The target is bacterial large ribosomal subunit protein bL28: MSRHCEMTGKGPTTGNLVSHSNIKTRTRWLPNLKRKKYTVQELGQTITAKLSTHAIKTIDKQGGFSRALLLSKDEGLSDKLLHLKKQLVKALKK

The starting binder is a nanobody: EVQLVESGGGLVQPGRSLTLSCAASGFTVSGDLMGWYRQAPGKQRELVALILLGFITYADSVKGRFTISRDNAKNSIYLQMNSLRPEDTALYYCAKIDDTSGSETSRFYYYWGQGTQVTVSS

In silico complex, binder last:
């Protein structure tokens, strides 16, 4: 199970805190991932994706899931979402 | 065979406007997913705007300032850039995005022009 945002690819990062105590308490910055369900009206499908809170806010700002998916970098998309993006592009060409 | 030729770039002062043009040959712009991308020195190429038929969307950083459009008679797309800022300085590329190659999970194939330079400097 991936701990990465399916739309942006954002995932766990590892860093050190200041001082000697960071040797004993290694710190990881995990994205806040939420499972969100969206209707893709152009395809008549519903999709559930694990998304960072930043990605969820971005989807709302961009006017919906379809628009945000089209704006996403291909490299950051999960295989599921890349497949969906390809279907969406084909549907929009009709 | 597919060719994309960008034009209209230049040096402008902040707050001014420019219109970029992309003349296409080897395909019809009206039926394809097309867009404008930009790349500043030392940075990755980033999406600016997309157009497919009547569907249009913009990157957040340019929304409200830039407008993509299509002229089917001239087989061209355009980018109207208003209220230009120094951070808009980049090499701007026209792109055709091909969804017909490879497997369902493969990335899209992109056709690029050579780019047109936009420099926003006081």
């Amino acid at each position: 199970m991936s701990r990465h945002c399916e739309m942006t690819g954002k995932g766990p990062t590892t860093g050190n805190l200041v001082s000697h105590s960071n040797i004993k308490t290694r710190t990881r910055w995990l994205p806040n991932l939420k499972r969100k369900k969206y209707t893709v009206q152009e395809l008549g499908q519903t999709i559930t994706a694990k998304l960072s809170t930043h990605a969820i806010k971005t989807i709302d700002k961009q006017g919906g899931f379809s628009r945000a998916l089209l704006l996403s970098k291909d490299e950051g998309l999960s295989d599921k979402l890349l497949h969906l993006k390809k279907q969406l592009v084909k549907a929009l060409k009709k | 065979e597919v060719q994309l030729v960008e034009s209209g770039g230049g040096l402008v002062q902040p707050g001014r406007s420019l219109t970029l043009s992309c003349a296409a040959s080897g395909f019809t712009v009206s039926g394809d997913l097309m867009g404008w991308y930009r790349q500043a020195p030392g940075k990755q190429r980033e999406l600016v705007a997309l157009i497919l038929l009547g569907f249009i969307t913009y990157a957040d950083s340019v929304k409200g300032r830039f407008t993509i459009s299509r002229d089917n008679a001239k087989n061209s797309i355009y980018l109207q850039m208003n209220s230009l800022r120094p951070e808009d300085t980049a090499l701007y590329y026209c792109a055709k995005i091909d969804d017909t190659s490879g497997s369902e999970t493969s990335r899209f194939y992109y056709y690029w022009g050579q780019g047109t330079q936009v420099t926003v400097s006081s």

The site is mostly helical, with the target's hydrophobic L70, L71, L82, V89 and L92 set among charged residues such as R67, D74, K86 and K93. The nanobody meets it with its three CDR loops and some framework residues. Numbering is sequential along each chain and follows no antibody scheme.

All structures and effects come from comparing computed models, and none is measured. Each trial mutates the template, meaning the best design so far.

## Trial 1: S101I + F108Y

Can you tell whether S101I + F108Y compromises binding?

Prediction: Yes, binding is compromised.

In CDR3, S101 has no steady contact, while F108 rests against target L82, K85, K86 and V89. An added hydroxyl may suit that setting poorly, but the variant cannot be placed reliably, so the cause is uncertain.

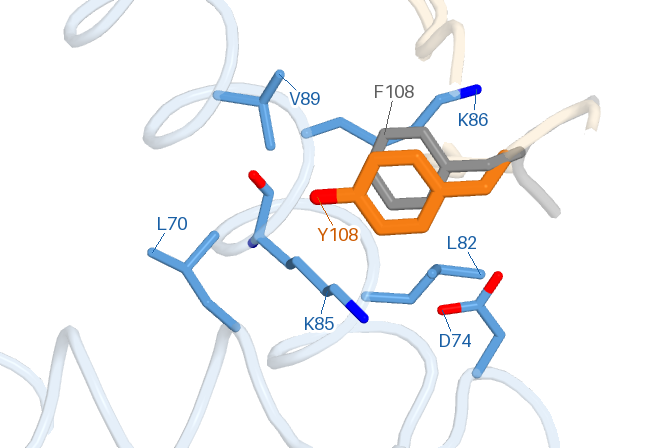
F108Y laid onto the template's pose near target L82, K85, K86 and V89, with the old side chain gray, the new one orange and target residues blue. Here and below, any dashes link polar atoms that lie close in one sampled model; a bond that most other predictions lack is treated as absent in the text.

## Trial 2: L50D + F55W

Can the L50D + F55W variant out-bind the template?

Prediction: No, it falls short.

In CDR2, L50 contacts target L70, and F55 covers target R67, L70 and L92. The variant's position is uncertain. A charge beside leucine could be costly, as could a bulkier ring.

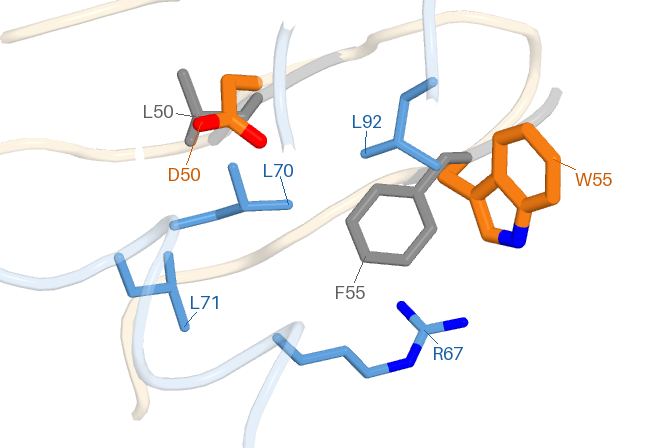
L50D + F55W laid onto the template's pose, with target R67, L70, L71 and L92.

## Trial 3: L53N + S101G

Imagine a binder that differs from the template only by L53N + S101G. How would its affinity compare?

Prediction: Much higher, and this variant becomes the template.

Where L53 in CDR2 leans on target K93, N53 hydrogen-bonds to the backbone of target L92 and K93. A small amide plausibly suits backbone groups exposed at a helix end. Binder position 101 still has no steady contact, though glycine could reshape CDR3, where F108 gains contact with target D74. Either mutation may contribute.

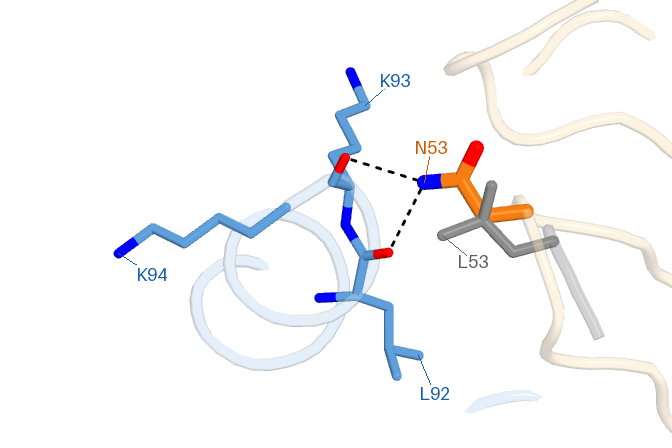
L53N with target L92, K93 and K94.

## Trial 4: D32E + T57V

Would you say D32E + T57V raises binding?

Prediction: It does, and both mutations join the template.

In CDR1, E32 keeps the salt bridge that D32 makes with target K93. In CDR2, T57 contacts only target L71, whereas V57 also reaches R67 and L70. Replacing a hydroxyl with a methyl probably suits this leucine patch, although the mutation is not tested alone. Nearby, binder D60 leaves target K61, and both D60 and the backbone of binder Y58 hydrogen-bond to target Q62.

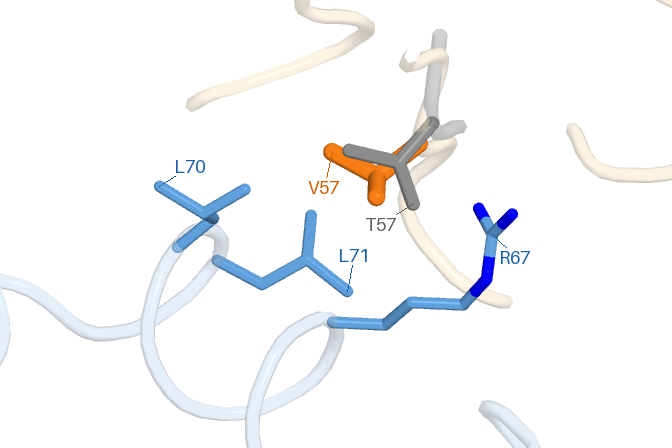
T57V with target R67, L70 and L71.

## Trial 5: F55V + E104D

How would F55V + E104D change the interaction with the target?

Prediction: It likely wouldn't change it, so the template stays.

V55 keeps target L92 but gives up R67 and L70. In CDR3, shortening E104 removes its hydrogen bond and packing with target H83. Binder D60 gains a salt bridge to target K61, and the backbone hydrogen bond to target K86 passes from binder S106 to R107. The lost contacts may be dispensable, or offset by these shifts.

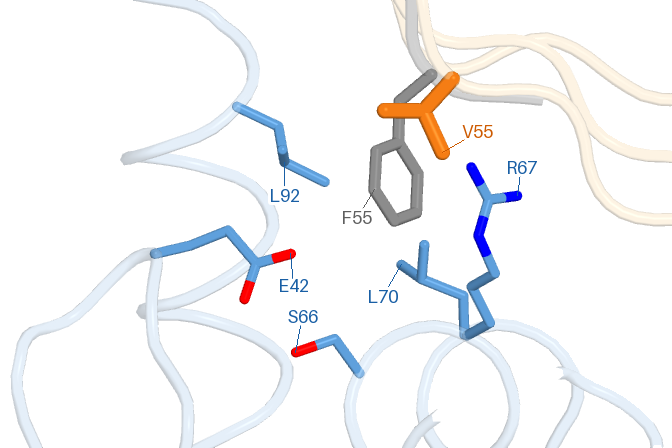
F55V with target R67, L70 and L92.

## Trial 6: G101Y + F108W

Does G101Y + F108W reduce the binder's affinity?

Prediction: Yes, it reduces it sharply.

Y101 only grazes target K86. W108 loses the phenylalanine's contacts with target D74 and L82, and binder Y110 loses its hydrogen bond to that same aspartate. The larger ring may fit badly, or the loop may need glycine's flexibility.

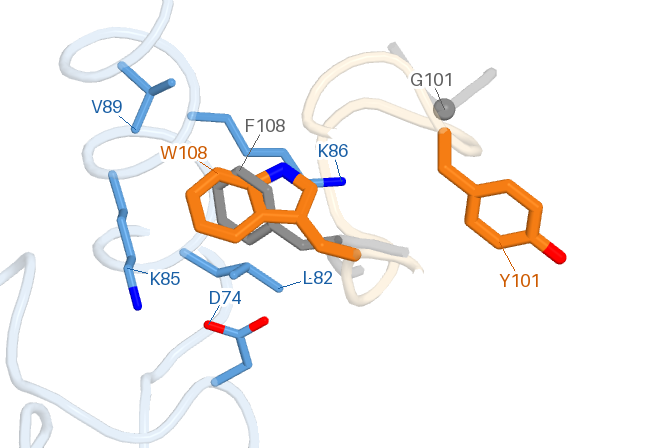
G101Y + F108W with target D74, L82, K85, K86 and V89.

## Trial 7: V57D + D99S

Can you tell whether V57D + D99S compromises binding?

Prediction: Yes, severely.

The binder sits differently. Its residue 57 leaves target R67, L70 and L71 and just brushes V89, while its CDR3 residue 99 moves from the fringe of target K86 and K90 onto R67. The cost of burying aspartate against leucines is one plausible cause.

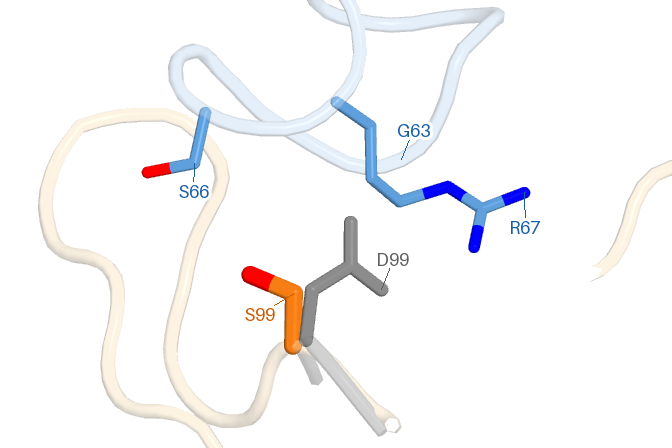
D99S with target G63, S66 and R67, the template laid onto the variant's pose.

## Trial 8: L52Y + I56W

Can the L52Y + I56W variant out-bind the template?

Prediction: No, it falls far short.

In the template's CDR2, L52 nestles against target V89, L92 and K93, and I56 makes a backbone hydrogen bond to target R67. Large aromatics may crowd this stretch, but the variant gives no dependable arrangement to check.

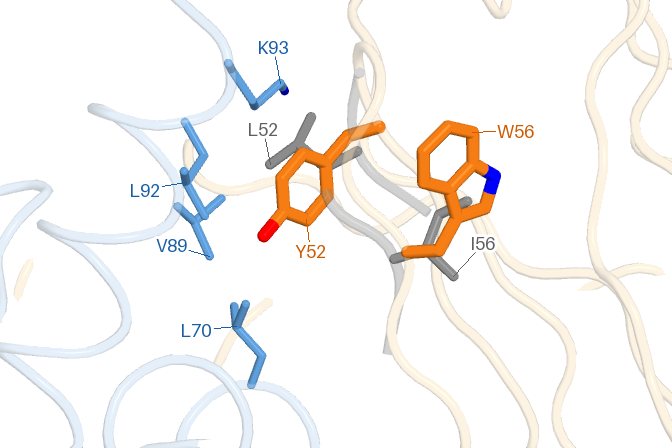
L52Y + I56W with target L70, V89, L92 and K93.

## Trial 9: V57T + E104W

Imagine the template changed only by V57T + E104W. How would its affinity compare?

Prediction: Lower than the template's.

T57 retreats to target L71 alone, and the hydrogen bonds to target Q62 disappear, undoing the gains of trial 4. W104 loses the glutamate's hold on target H83. Since trial 5 tolerates that loss, threonine is the likelier cause, though tryptophan may add a cost.

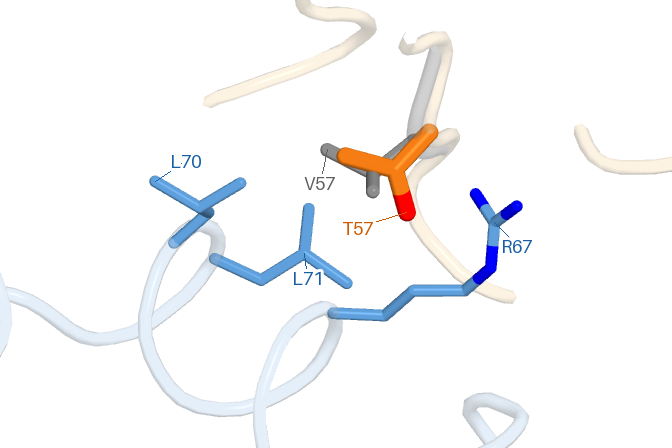
V57T with target R67, L70 and L71.

## Trial 10: L52H + F108V

Would you say L52H + F108V raises binding?

Prediction: It doesn't; it lowers it greatly.

Histidine brings polarity to where L52 meets target V89 and L92, and valine is probably too short to fill F108's place between target D74 and V89. Both explanations rest on the template, because the variant finds no convincing placement.

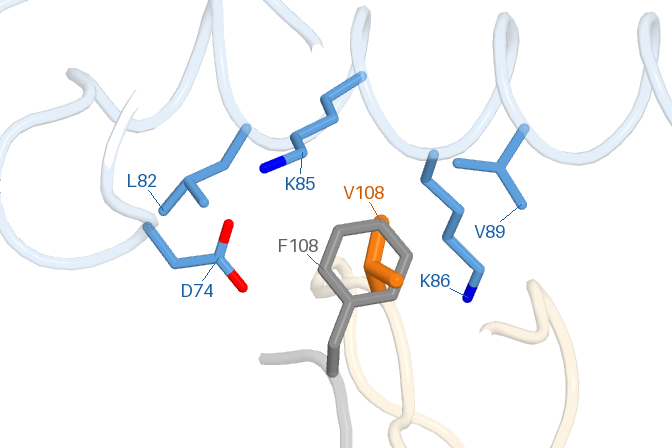
F108V with target D74, L82, K85, K86 and V89.

## Trial 11: V57F + D99W

How would V57F + D99W change the interaction?

Prediction: It would weaken it greatly.

The binder reorients, putting F57 against target V89 and K93. Its residue 99, formerly peripheral, hydrogen-bonds to target S66 and covers R67 and L70, part of the valine's old patch. Phenylalanine may be too large for that patch, or tryptophan may compete for it.

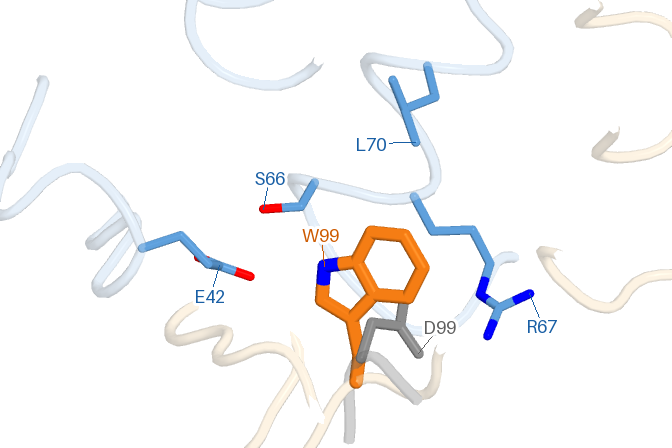
D99W with target S66, R67 and L70, the template laid onto the variant's pose.

## Trial 12: F55W + F108I

Does F55W + F108I reduce the binder's affinity?

Prediction: Yes, by a wide margin.

No trustworthy complex emerges. Tryptophan could crowd F55's spot by target L70 and L92, while isoleucine lacks the flat ring that F108 lays against target L82, K85 and K86. Being hydrophobic may not be enough without the matching shape.

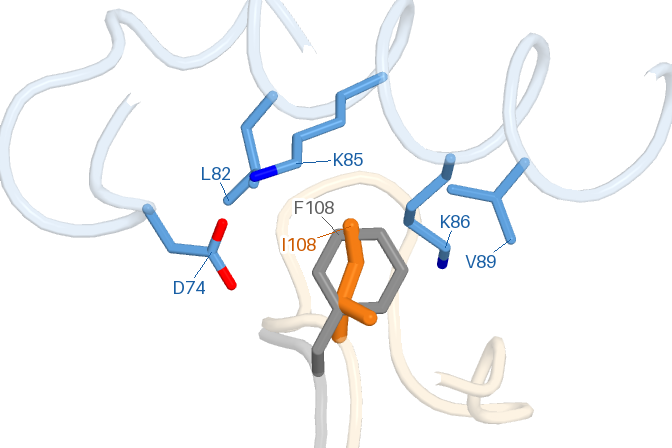
F108I with target D74, L82, K85, K86 and V89.

## Trial 13: L52Y + V57P

Can you tell whether L52Y + V57P compromises binding?

Prediction: Yes, binding is badly compromised.

Y52 trades target K93 for L70, while P57 keeps the valine's partners. Binder L33 picks up target K93, but the hydrogen bonds to target Q62 vanish and binder F108 loses target L82. Tyrosine's bulk or proline's constrained backbone may shift the wider interface even though local packing survives.

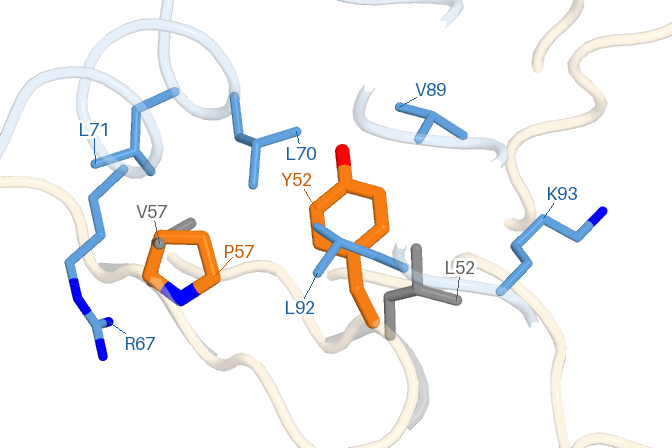
L52Y + V57P with target R67, L70, L71, V89, L92 and K93.

## Trial 14: L52Q + I56E

Can the L52Q + I56E variant out-bind the template?

Prediction: No, it falls far behind.

The variant's placement is unresolved. Glutamine is probably a poor substitute for leucine against target V89 and L92. I56's hydrogen bond to target R67 uses the backbone, so that contact says little about the glutamate's effect.

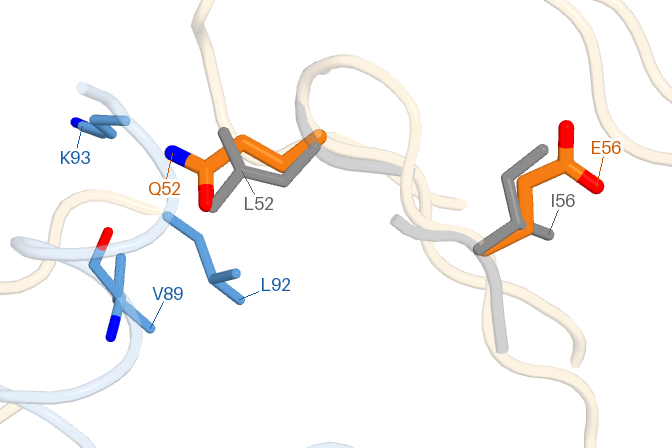
L52Q + I56E laid onto the template's pose, with target V89, L92 and K93.

## Trial 15: L52Y + Y110K

Imagine the template carrying L52Y + Y110K. How would its affinity compare?

Prediction: Much lower than the template's.

Y52 loses target V89. In CDR3, K110 hardly reaches target D74 despite their opposite charges, and the tyrosine's hydrogen bond is gone. CDR2 also loses N53's bond to target K93, F55's contact with target R67 and Y58's bond to target Q62, which suggests that Y52 unsettles its loop.

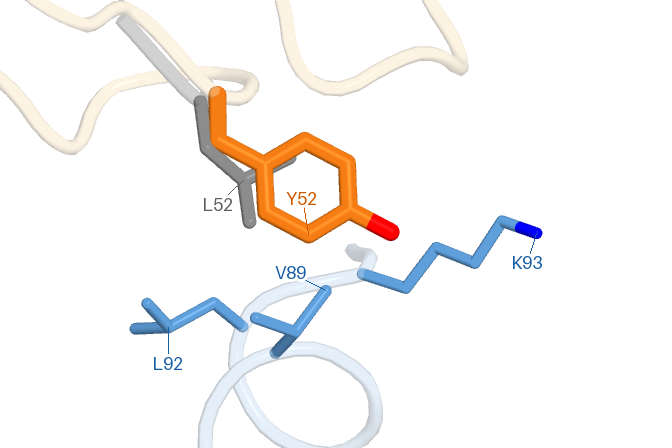
L52Y with target V89, L92 and K93.

## Trial 16: N53V + S103Q

Would you say N53V + S103Q raises binding?

Prediction: It doesn't; binding drops steeply.

Valine's side chain cannot replace N53's hydrogen bonds to the backbone of target L92 and K93, which may be why the binder settles differently. V53 skims target L71, and CDR3 residue 103 swaps a faint contact with target K86 for equally faint ones around target Y38 and F65.

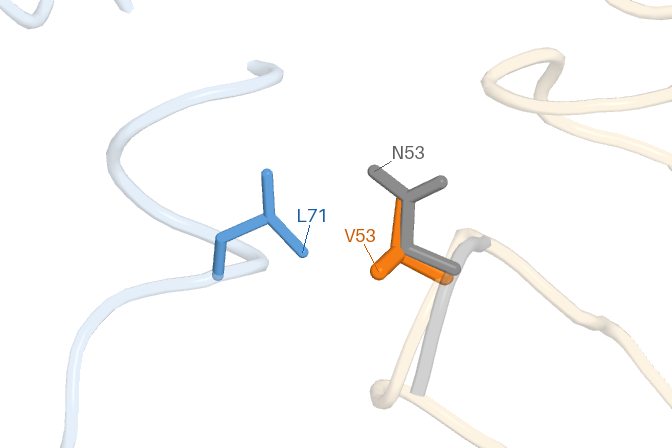
N53V with target L71, the template laid onto the variant's pose.

## Trial 17: L52M + N53E

How would L52M + N53E change the interaction?

Prediction: It would weaken it sharply.

M52 keeps only target L92, which E53 scarcely reaches. Unlike asparagine, charged glutamate has no side-chain hydrogen to donate to a backbone carbonyl, which may explain the missing bonds. Binder V57 also loses target L70, and the hydrogen bonds to target Q62 disappear.

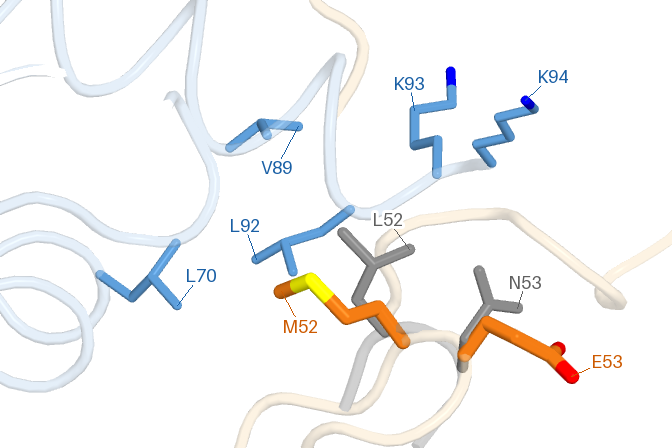
L52M + N53E with target V89, L92 and K93.

## Trial 18: L33F + N53R

Does L33F + N53R reduce the binder's affinity?

Prediction: Yes, it reduces it.

The binder takes a new orientation, with CDR1 residue 33 moving from target V89 to L70 and L92. R53 gives up the asparagine's hydrogen bonds and lies on target L71, near the like charge of target R67. Lost bonds, repulsion and the ring's bulk could each contribute.

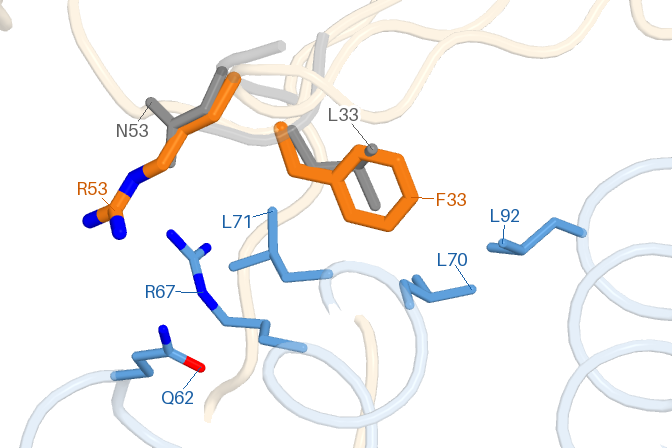
L33F + N53R with target R67, L70, L71 and L92, the template laid onto the variant's pose.

## What the predictions favor

The best design overall comes from trial 4 and carries D32E + L53N + T57V + S101G. It is predicted to bind far better than the start, with moderate confidence in the modelled interface.

Its sequence is: EVQLVESGGGLVQPGRSLTLSCAASGFTVSGELMGWYRQAPGKQRELVALILNGFIVYADSVKGRFTISRDNAKNSIYLQMNSLRPEDTALYYCAKIDDTGGSETSRFYYYWGQGTQVTVSS

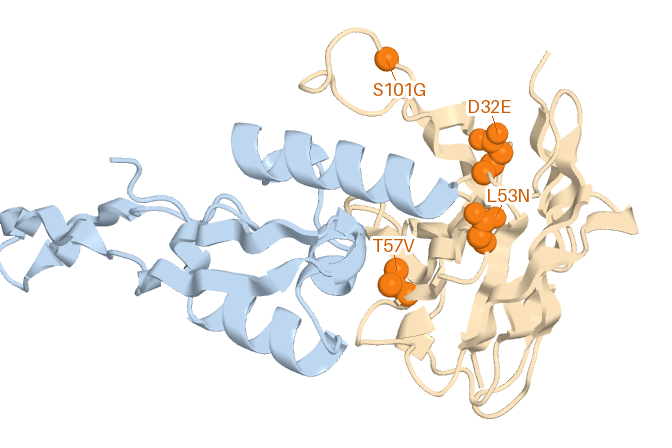
The whole final complex, with the target pale blue, the binder pale orange and the side chains that differ from the start as orange spheres.

The predictions favor closely fitting hydrophobic side chains on the binder: leucine at 52 against target V89 and L92, valine at 57 against target L70 and L71, and phenylalanine at 108 among target L82, K85, K86 and V89. Around them, the favored design has N53 bonding to the backbone of target L92 and K93, E32 pairing with target K93, and Y110 bonding to target D74. It also keeps glycine at binder position 101, while positions 55 and 104 tolerate the smaller valine and aspartate together.

Because the mutations come in pairs, lessons about single positions remain inferences. With that caution, the predictions favor avoiding aromatic or polar replacements for binder L52; charge, bulk or proline at 57; departures from phenylalanine at 108; and side chains at 53 that give up the hydrogen bonds to the target's backbone.